Substitutions in a nanobody designed against a DUF4275 family protein

The target is a DUF4275 family protein from an unclassified Exiguobacterium.

Target sequence: MEQLIRQLTFKRVGVTLVESGGRLLRERWRNTFLDEGRQVRPFLWEQLLESDVKGTKADDAFNRAKTWKCYLFFESSTDIAILDFSQSKLVKRSDFVVWESEYADLYIVDEHMTWTYVVPHEQEYGPYFIKRIKGEPK

Starting nanobody, numbered sequentially along its chain: QVQLQESGGGLVQPGGSLRLSCAASGTTISNNVLGWYRQAPGKERELVASILLGDLLNYAESVEGRFTISRDNVKNTLYLQMNSLKPEDTAMYYCRDFTNNSWGQGTQVTVSS

All structures and changes in binding described here are computational predictions, not experimental observations.

The first step makes two substitutions in the nanobody's CDR2 loop, Leu52Ile and Leu56Val. Leu52 rests against the target's Val18 and Ile80, and Leu56 against its Leu24. Predicted affinity decreases, and the starting design is retained. The variant has no reliably modelled binding arrangement. Both new side chains are hydrophobic but branch at the β-carbon, so shape or reach may be the difficulty, at either position or both.

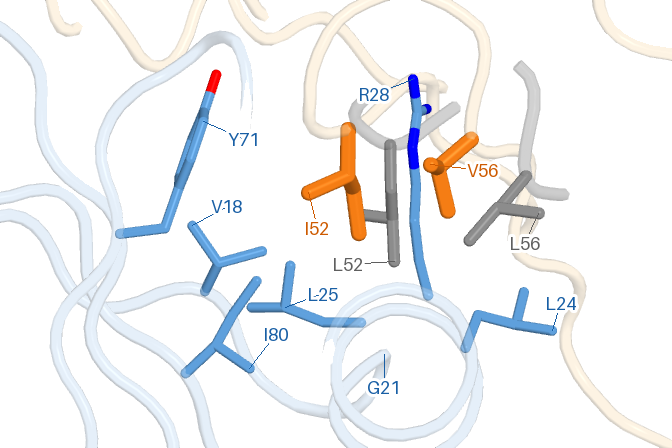
Leu52Ile and Leu56Val near the target's Val18, Leu24 and Ile80, with old side chains in gray, new ones in orange and target residues in blue. Throughout, dashed lines are the polar contacts of just the one model drawn; the text follows the consensus of the predictions, so the two can differ.

The second step pairs Leu56Phe with Asn101Gln in CDR3. Leu56 touches the target's Leu24, while Asn101 has no lasting partner. The calculation strongly favors the pair, and both are carried forward. Phe56 lies across the target's Leu24, Leu25 and Arg28, whereas Gln101 makes no consistent contact. The nanobody's Asn58 gains a hydrogen bond to the Leu24 backbone, the backbone of its Tyr59 bonds to Arg23, and its Tyr37 now bonds to the backbone of Glu19 instead of the side chain. Broader coverage of the target's helix by the aromatic ring is a plausible explanation, although the substitutions are not tested separately.

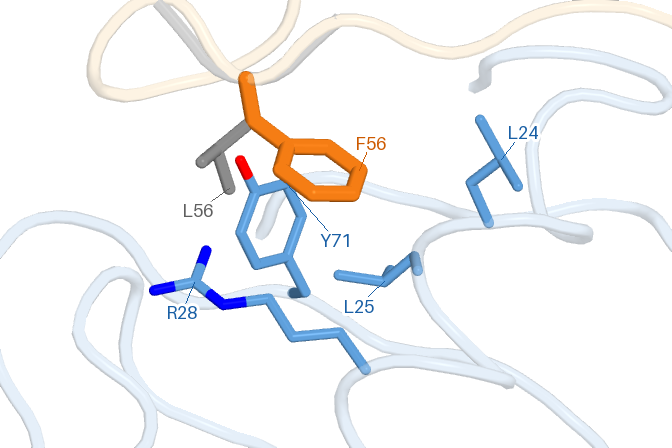
Leu56Phe beside the target's Leu24, Leu25, Arg28 and Tyr71, with the earlier binder superimposed on the new pose.

Next comes Leu52Lys alone. In the best design so far, Leu52 is in contact with the target's Val18, Tyr71 and Ile80. Predicted affinity decreases sharply, and the leucine is kept. The model cannot place this variant with confidence. Lysine would bring a charged amino group among largely nonpolar side chains, probably giving up its hydration with no acidic partner in return.

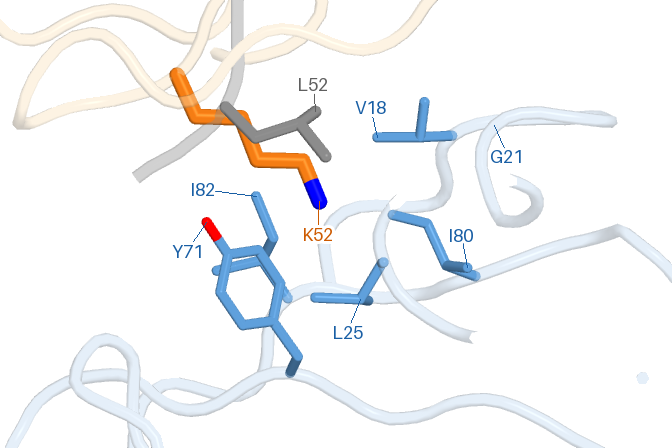
Leu52Lys near the target's Val18, Tyr71 and Ile80, with the variant superimposed on the earlier pose.

The fourth step combines Gly54Leu in CDR2 with Phe98Tyr in CDR3. Gly54 only grazes the target's Glu111, and Phe98 sits against its Val18. Predicted affinity increases, making this the best design so far. Leu54 lies against Glu111 and His112, and Tyr98 preserves the Val18 contact. The target's Glu19 also gains a salt bridge with the nanobody's Arg96 and packing from Tyr37, while Leu52 loses touch with Ile80. The added buried surface and the ion pair may both help, but neither substitution can be credited alone.

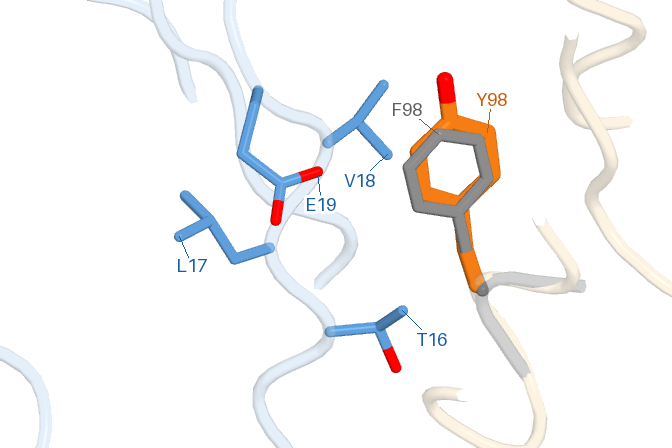
Phe98Tyr beside the target's Thr16, Leu17, Val18 and Glu19.

Leu53Tyr then alters a CDR2 residue that nestles among the target's Lys69, Tyr71, Ile82 and Glu111 and hydrogen-bonds to Tyr71 through its own backbone. This substitution is strongly disfavored by the calculation and is discarded. Tyr53 keeps those interactions except the one with Glu111. Elsewhere, Asn58 and Tyr98 pick up contacts with the target's Gly21 and Thr16, but Glu19 loses both the Arg96 salt bridge and the bond from Tyr37 to its backbone. A rigid ring may fit this site only by shifting the whole nanobody.

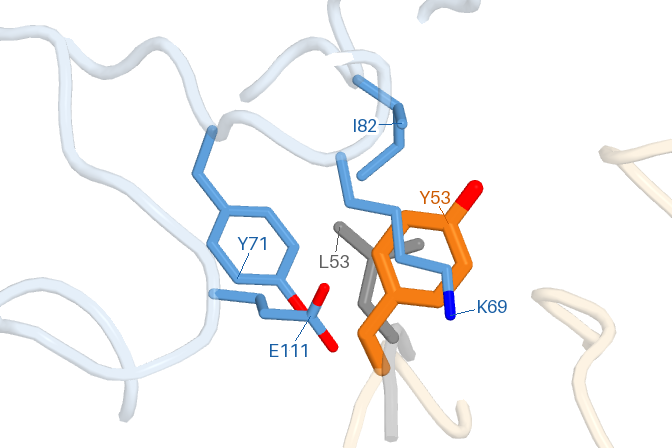
Leu53Tyr among the target's Lys69, Tyr71, Ile82 and Glu111.

The sixth step, Leu53Ile, replaces the same leucine, lodged among Lys69, Tyr71, Ile82 and Glu111, with its isomer. Predicted affinity decreases, so Leu53 stays. Isoleucine touches the same target residues and retains the backbone hydrogen bond, which leaves the result unexplained by contacts. Branching closer to the main chain may give a less comfortable fit.

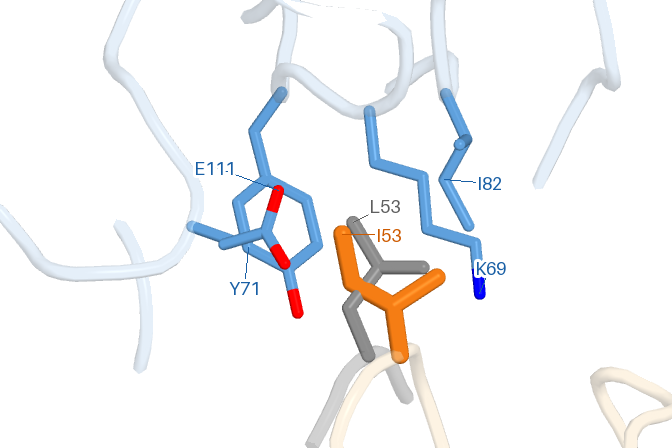
Leu53Ile with the target's Lys69, Tyr71, Ile82 and Glu111.

Leu53Asn is next combined with Tyr59Asp. Leu53 occupies the site beside the target's Tyr71 and Ile82, and the backbone of Tyr59 hydrogen-bonds to its Arg23. The result is a large decrease in predicted affinity, and neither change is adopted. No dependable complex emerges. Asparagine is close to leucine in size but polar, and probably suits those neighbors poorly. Aspartate could in principle keep a backbone bond, though losing the tyrosine ring may carry its own cost.

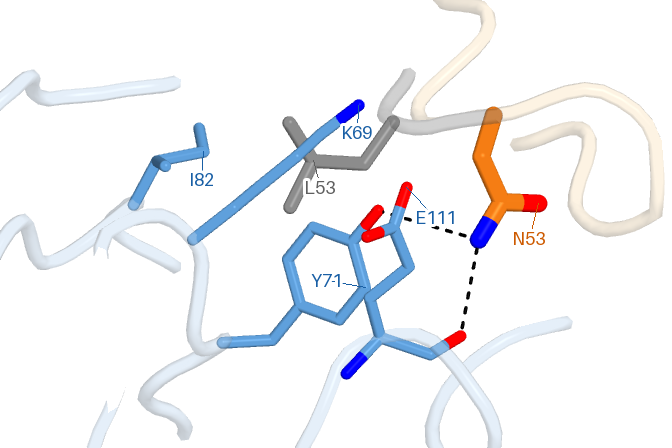
Leu53Asn near the target's Lys69, Tyr71, Ile82 and Glu111.

In the eighth step, Leu53Ser accompanies Asn58Ser. Leu53 supplies the packing around the target's Tyr71, while Asn58 hydrogen-bonds to the backbone of Gly21 and Leu24. The calculation heavily disfavors the pair, which is dropped. The variant's position on the target is uncertain. Serine may leave the first site underfilled and be too short to reproduce the bonds at the second.

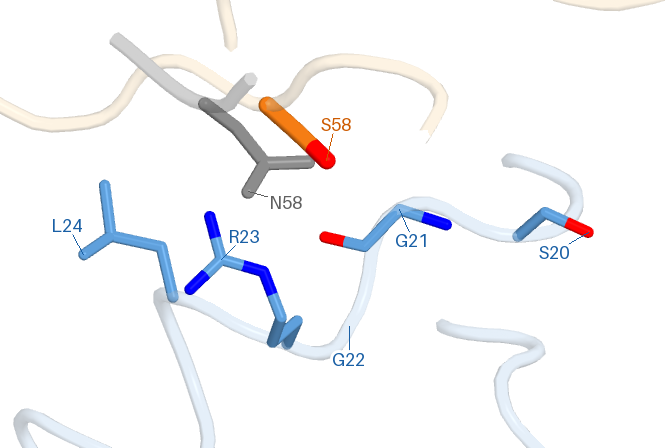
Asn58Ser beside the target segment from Ser20 to Leu24.

Leu54Asn and Arg96Tyr follow. Leu54 leans on the target's Glu111 and His112, and Arg96 forms the salt bridge with its Glu19. Predicted affinity decreases, and the best design so far is unchanged. Asn54 only brushes its neighbors, and Tyr96 finds no stable partner. Tyr37 also loses its packing on Glu19, while Asn58 settles against Gly21 and gives up its bond to Leu24. Weaker packing and removal of the complementary charge could each account for the loss.

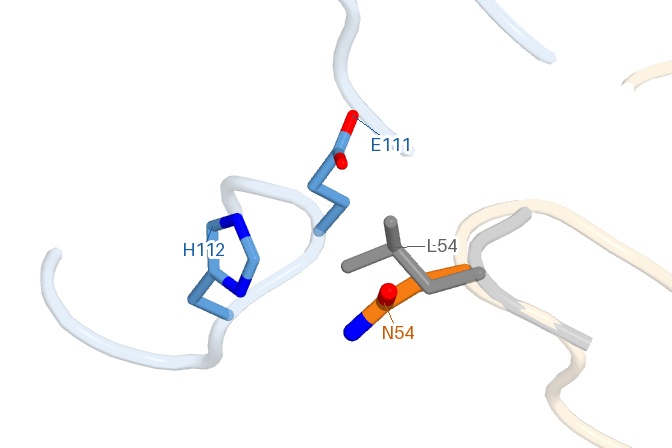
Leu54Asn next to the target's Glu111 and His112.

The tenth step is the single substitution Asn58Asp, at the CDR2 residue that hydrogen-bonds to the backbone of the target's Gly21 and Leu24. It is favored by the calculation and joins the best design so far. Asp58 lies against Gly22, Arg23 and Leu24 and hydrogen-bonds to the backbone of Arg23, Leu24 and Leu25. These last residues begin a helix, where backbone NH groups lack partners within the helix and carry partial positive charge. A carboxylate probably caps this end better than a neutral amide does.

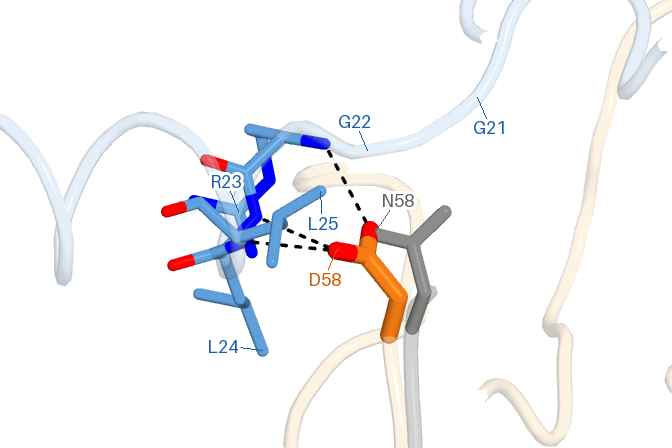
Asn58Asp beside the target's Gly21, Gly22, Arg23, Leu24 and Leu25.

The next step joins Leu53Tyr with Phe56Leu. Leu53 is surrounded by the target's Lys69, Tyr71, Ile82 and Glu111, and Phe56 covers its Leu24, Leu25 and Arg28. Predicted affinity decreases steeply, and the pair is set aside. Tyr53 again misses Glu111, and Leu56 trades Leu24 for Tyr71. Asp58 gains a bond to the Gly22 backbone but loses its Leu24 packing and its bond to Leu25, while Tyr37 no longer packs against Glu19. The helix cap appears to slip, but since Leu53Tyr was already costly alone, the share due to Phe56Leu is unclear.

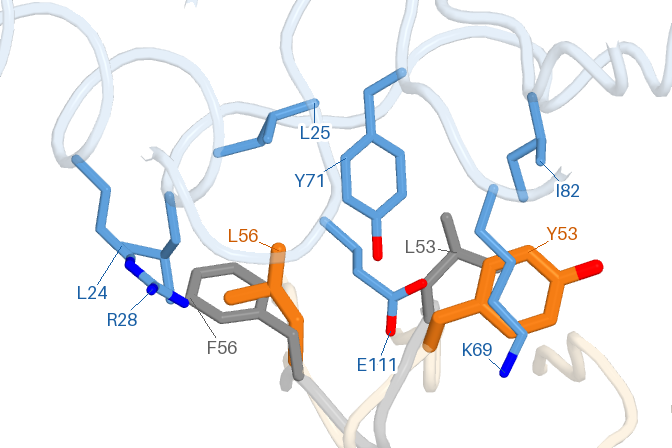
Leu53Tyr and Phe56Leu with the target's Leu24, Leu25, Arg28, Lys69, Tyr71, Ile82 and Glu111.

The twelfth step restores two starting residues through Leu54Gly and Phe56Leu. Leu54 contacts the target's Glu111 and His112, and Phe56 spans Leu24, Leu25 and Arg28. The calculation disfavors this reversal, so both larger residues remain. Gly54 offers only a backbone hydrogen bond to Glu111. Leu56 touches Arg28 and Tyr71 but neither helix leucine, and Leu52 regains contact with Val18. The reduced coverage suggests that bulk is useful at one or both substituted positions.

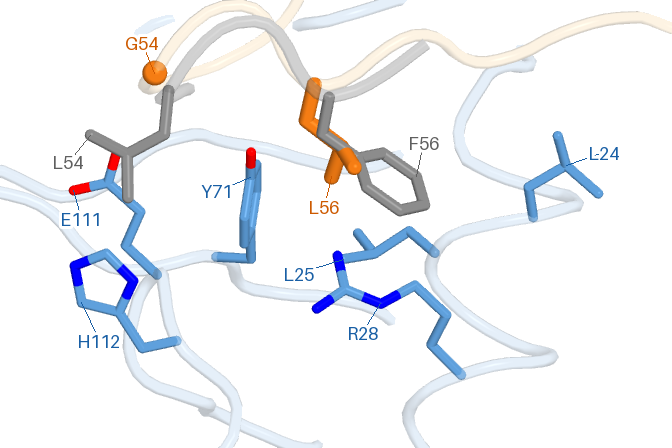
Phe56Leu and Leu54Gly with the target's Leu24, Leu25, Arg28, Tyr71, Glu111 and His112.

Leu53Asp and Tyr98Arg are then introduced together. Leu53 sits by the target's Tyr71 and Ile82, between Lys69 and Glu111, and Tyr98 rests on its Val18. Predicted affinity decreases greatly, and neither is kept. The model yields no trustworthy arrangement. Although Lys69 and Glu19 offer opposite charges nearby, both substitutions put a charge where nonpolar surface was buried, and Asp53 might also be repelled by Glu111.

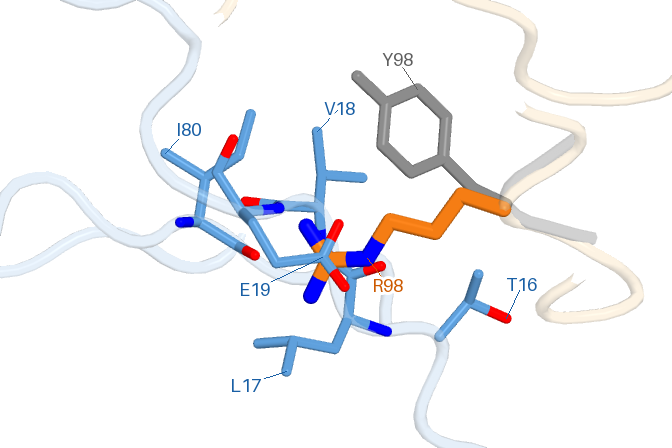
Tyr98Arg near the target's Thr16, Val18, Glu19 and Ile80, with the variant superimposed on the earlier pose.

The fourteenth step is Leu53Met, again at the leucine touching the target's Lys69, Tyr71, Ile82 and Glu111. Predicted affinity is essentially unchanged, and the design with leucine is retained. Met53 reproduces all these contacts and the backbone bond to Tyr71, and also reaches Cys70. A flexible, nonpolar chain of similar volume can apparently adapt to the site, though the extra contact brings no evident gain.

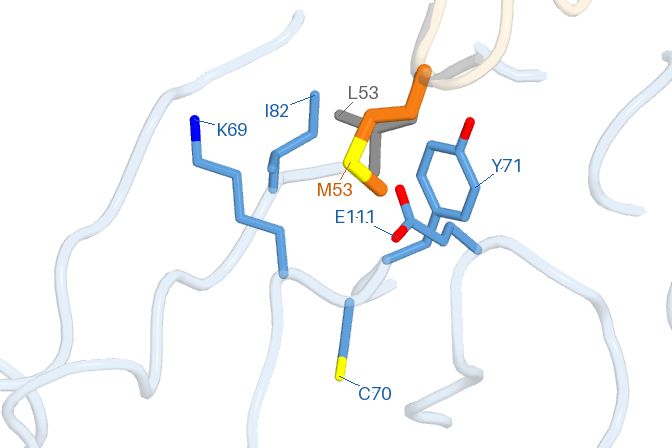
Leu53Met among the target's Lys69, Cys70, Tyr71, Ile82 and Glu111.

Leu53His and Leu54Tyr change adjacent residues, the first seated against the target's Lys69, Tyr71, Ile82 and Glu111, the second against Glu111 and His112. The combination is strongly disfavored by the calculation and goes no further. His53 keeps only Lys69, losing even the backbone bond to Tyr71, and Tyr54 has no persistent contact. Leu52 gains Val18 and Ile80, and Phe56 gains Tyr71, but Asp58 loses its Arg23 packing and Leu25 bond, and Tyr37 its packing on Glu19. The rings seem to unseat this part of the loop.

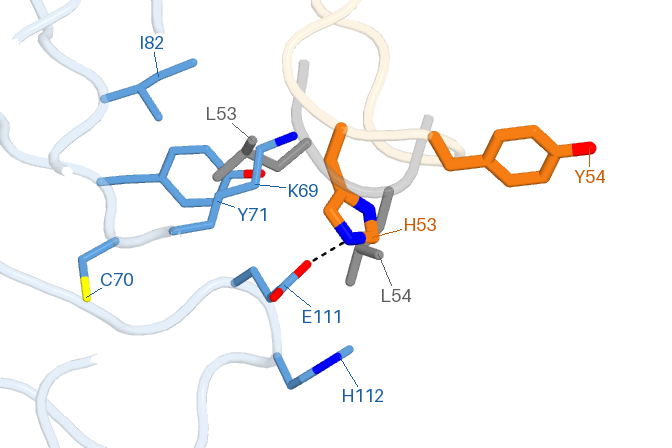
Leu53His and Leu54Tyr with the target's Lys69, Tyr71, Ile82, Glu111 and His112.

The sixteenth step combines Asp58Arg and Arg96Leu. Asp58 bonds to the target's backbone from Arg23 to Leu25, and Arg96 pairs with its Glu19. A large decrease in predicted affinity follows, so both original charges stay. No convincing complex is obtained. Arginine cannot accept the helix's hydrogen bonds through its side chain and would bring positive charge near Arg23, while leucine cannot form a salt bridge. Either could contribute.

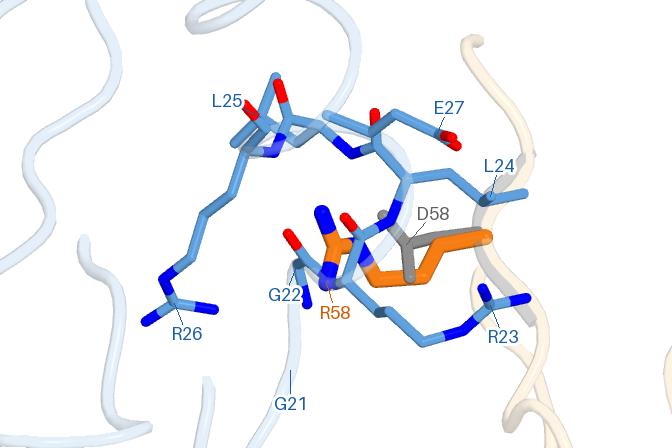
Asp58Arg near the target segment from Gly21 to Glu27, with the variant superimposed on the earlier pose.

Leu52Ile is next paired with Leu53His. Both leucines now touch the target's Tyr71, and Leu53 also meets Lys69, Ile82 and Glu111. The calculation strongly disfavors the variant, and the leucines are retained. Its placement on the target is unresolved. Each substitution has appeared in another disfavored pair but never alone, so β-branching at 52 and a polar ring at 53 both remain possible causes.

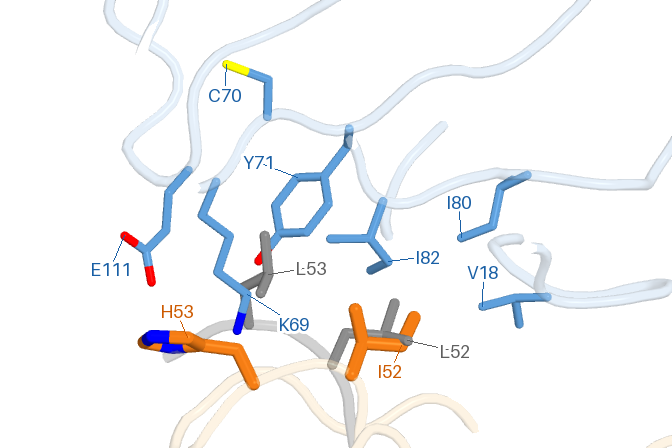
Leu52Ile and Leu53His near the target's Val18, Lys69, Tyr71, Ile80, Ile82 and Glu111.

The eighteenth step makes Leu52Gly and Leu57Gln. Leu52 lies against the target's Tyr71, whereas Leu57 scarcely reaches its Leu24. Predicted affinity decreases markedly, and the pair is not adopted. The model again finds no secure placement. Glycine removes the packing side chain and may loosen CDR2, although an effect of Gln57 cannot be excluded.

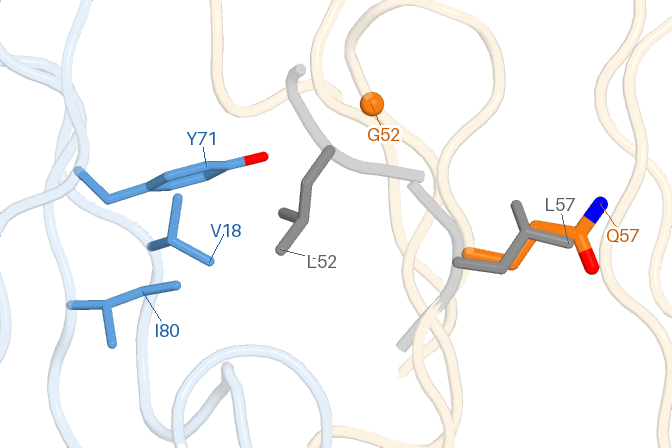
Leu52Gly and Leu57Gln with the target's Val18, Tyr71 and Ile80, the variant being superimposed on the earlier pose.

The best design overall comes from the tenth step and carries Gly54Leu, Leu56Phe, Asn58Asp, Phe98Tyr and Asn101Gln. Its predicted affinity is far higher than that of the starting design, and its interface is modelled with confidence.

Final sequence: QVQLQESGGGLVQPGGSLRLSCAASGTTISNNVLGWYRQAPGKERELVASILLLDFLDYAESVEGRFTISRDNVKNTLYLQMNSLKPEDTAMYYCRDYTNQSWGQGTQVTVSS

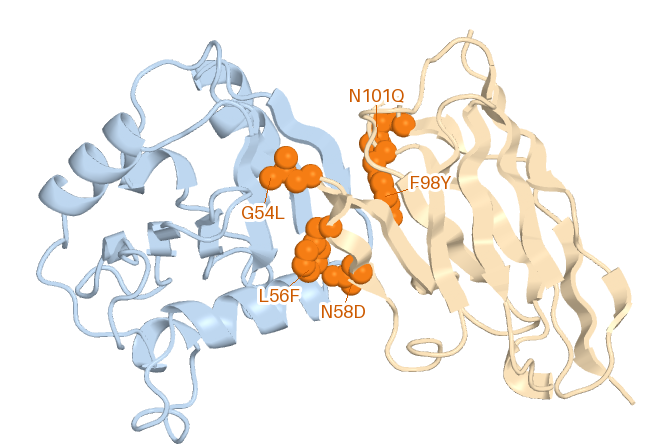
The final complex, with the target in pale blue, the nanobody in pale orange and side chains that differ from the start as orange spheres.

The predictions favor a binder whose CDR2 carries most of the interface. Position 53, beside the target's Tyr71 and Ile82, prefers leucine or methionine, and leucine at 52 outperforms every variant in which it is replaced. Aspartate at 58, facing the exposed backbone at the start of the target's helix, is the one improvement isolated by a single substitution. With support only from paired changes, the calculation also favors phenylalanine at 56 over Leu24, Leu25 and Arg28, and leucine at 54 against Glu111 and His112.

Outside CDR2, the favored design sets Arg96 and Tyr37 against the target's Glu19 and an aromatic ring at 98 against Val18. Smaller contributions may come from Val33 on the target's Ile82, Leu47 on Ser20 and Gly21, and Glu61 and Glu64 at Arg23. Gln101 bonds to the Leu17 backbone in the final model, but its value is not established. The predictions argue most directly against lysine at 52 and tyrosine or isoleucine at 53. Less directly, they argue against polar or charged residues at 53, smaller side chains at 52, 54 and 56, and loss of the complementary charges at 58 and 96.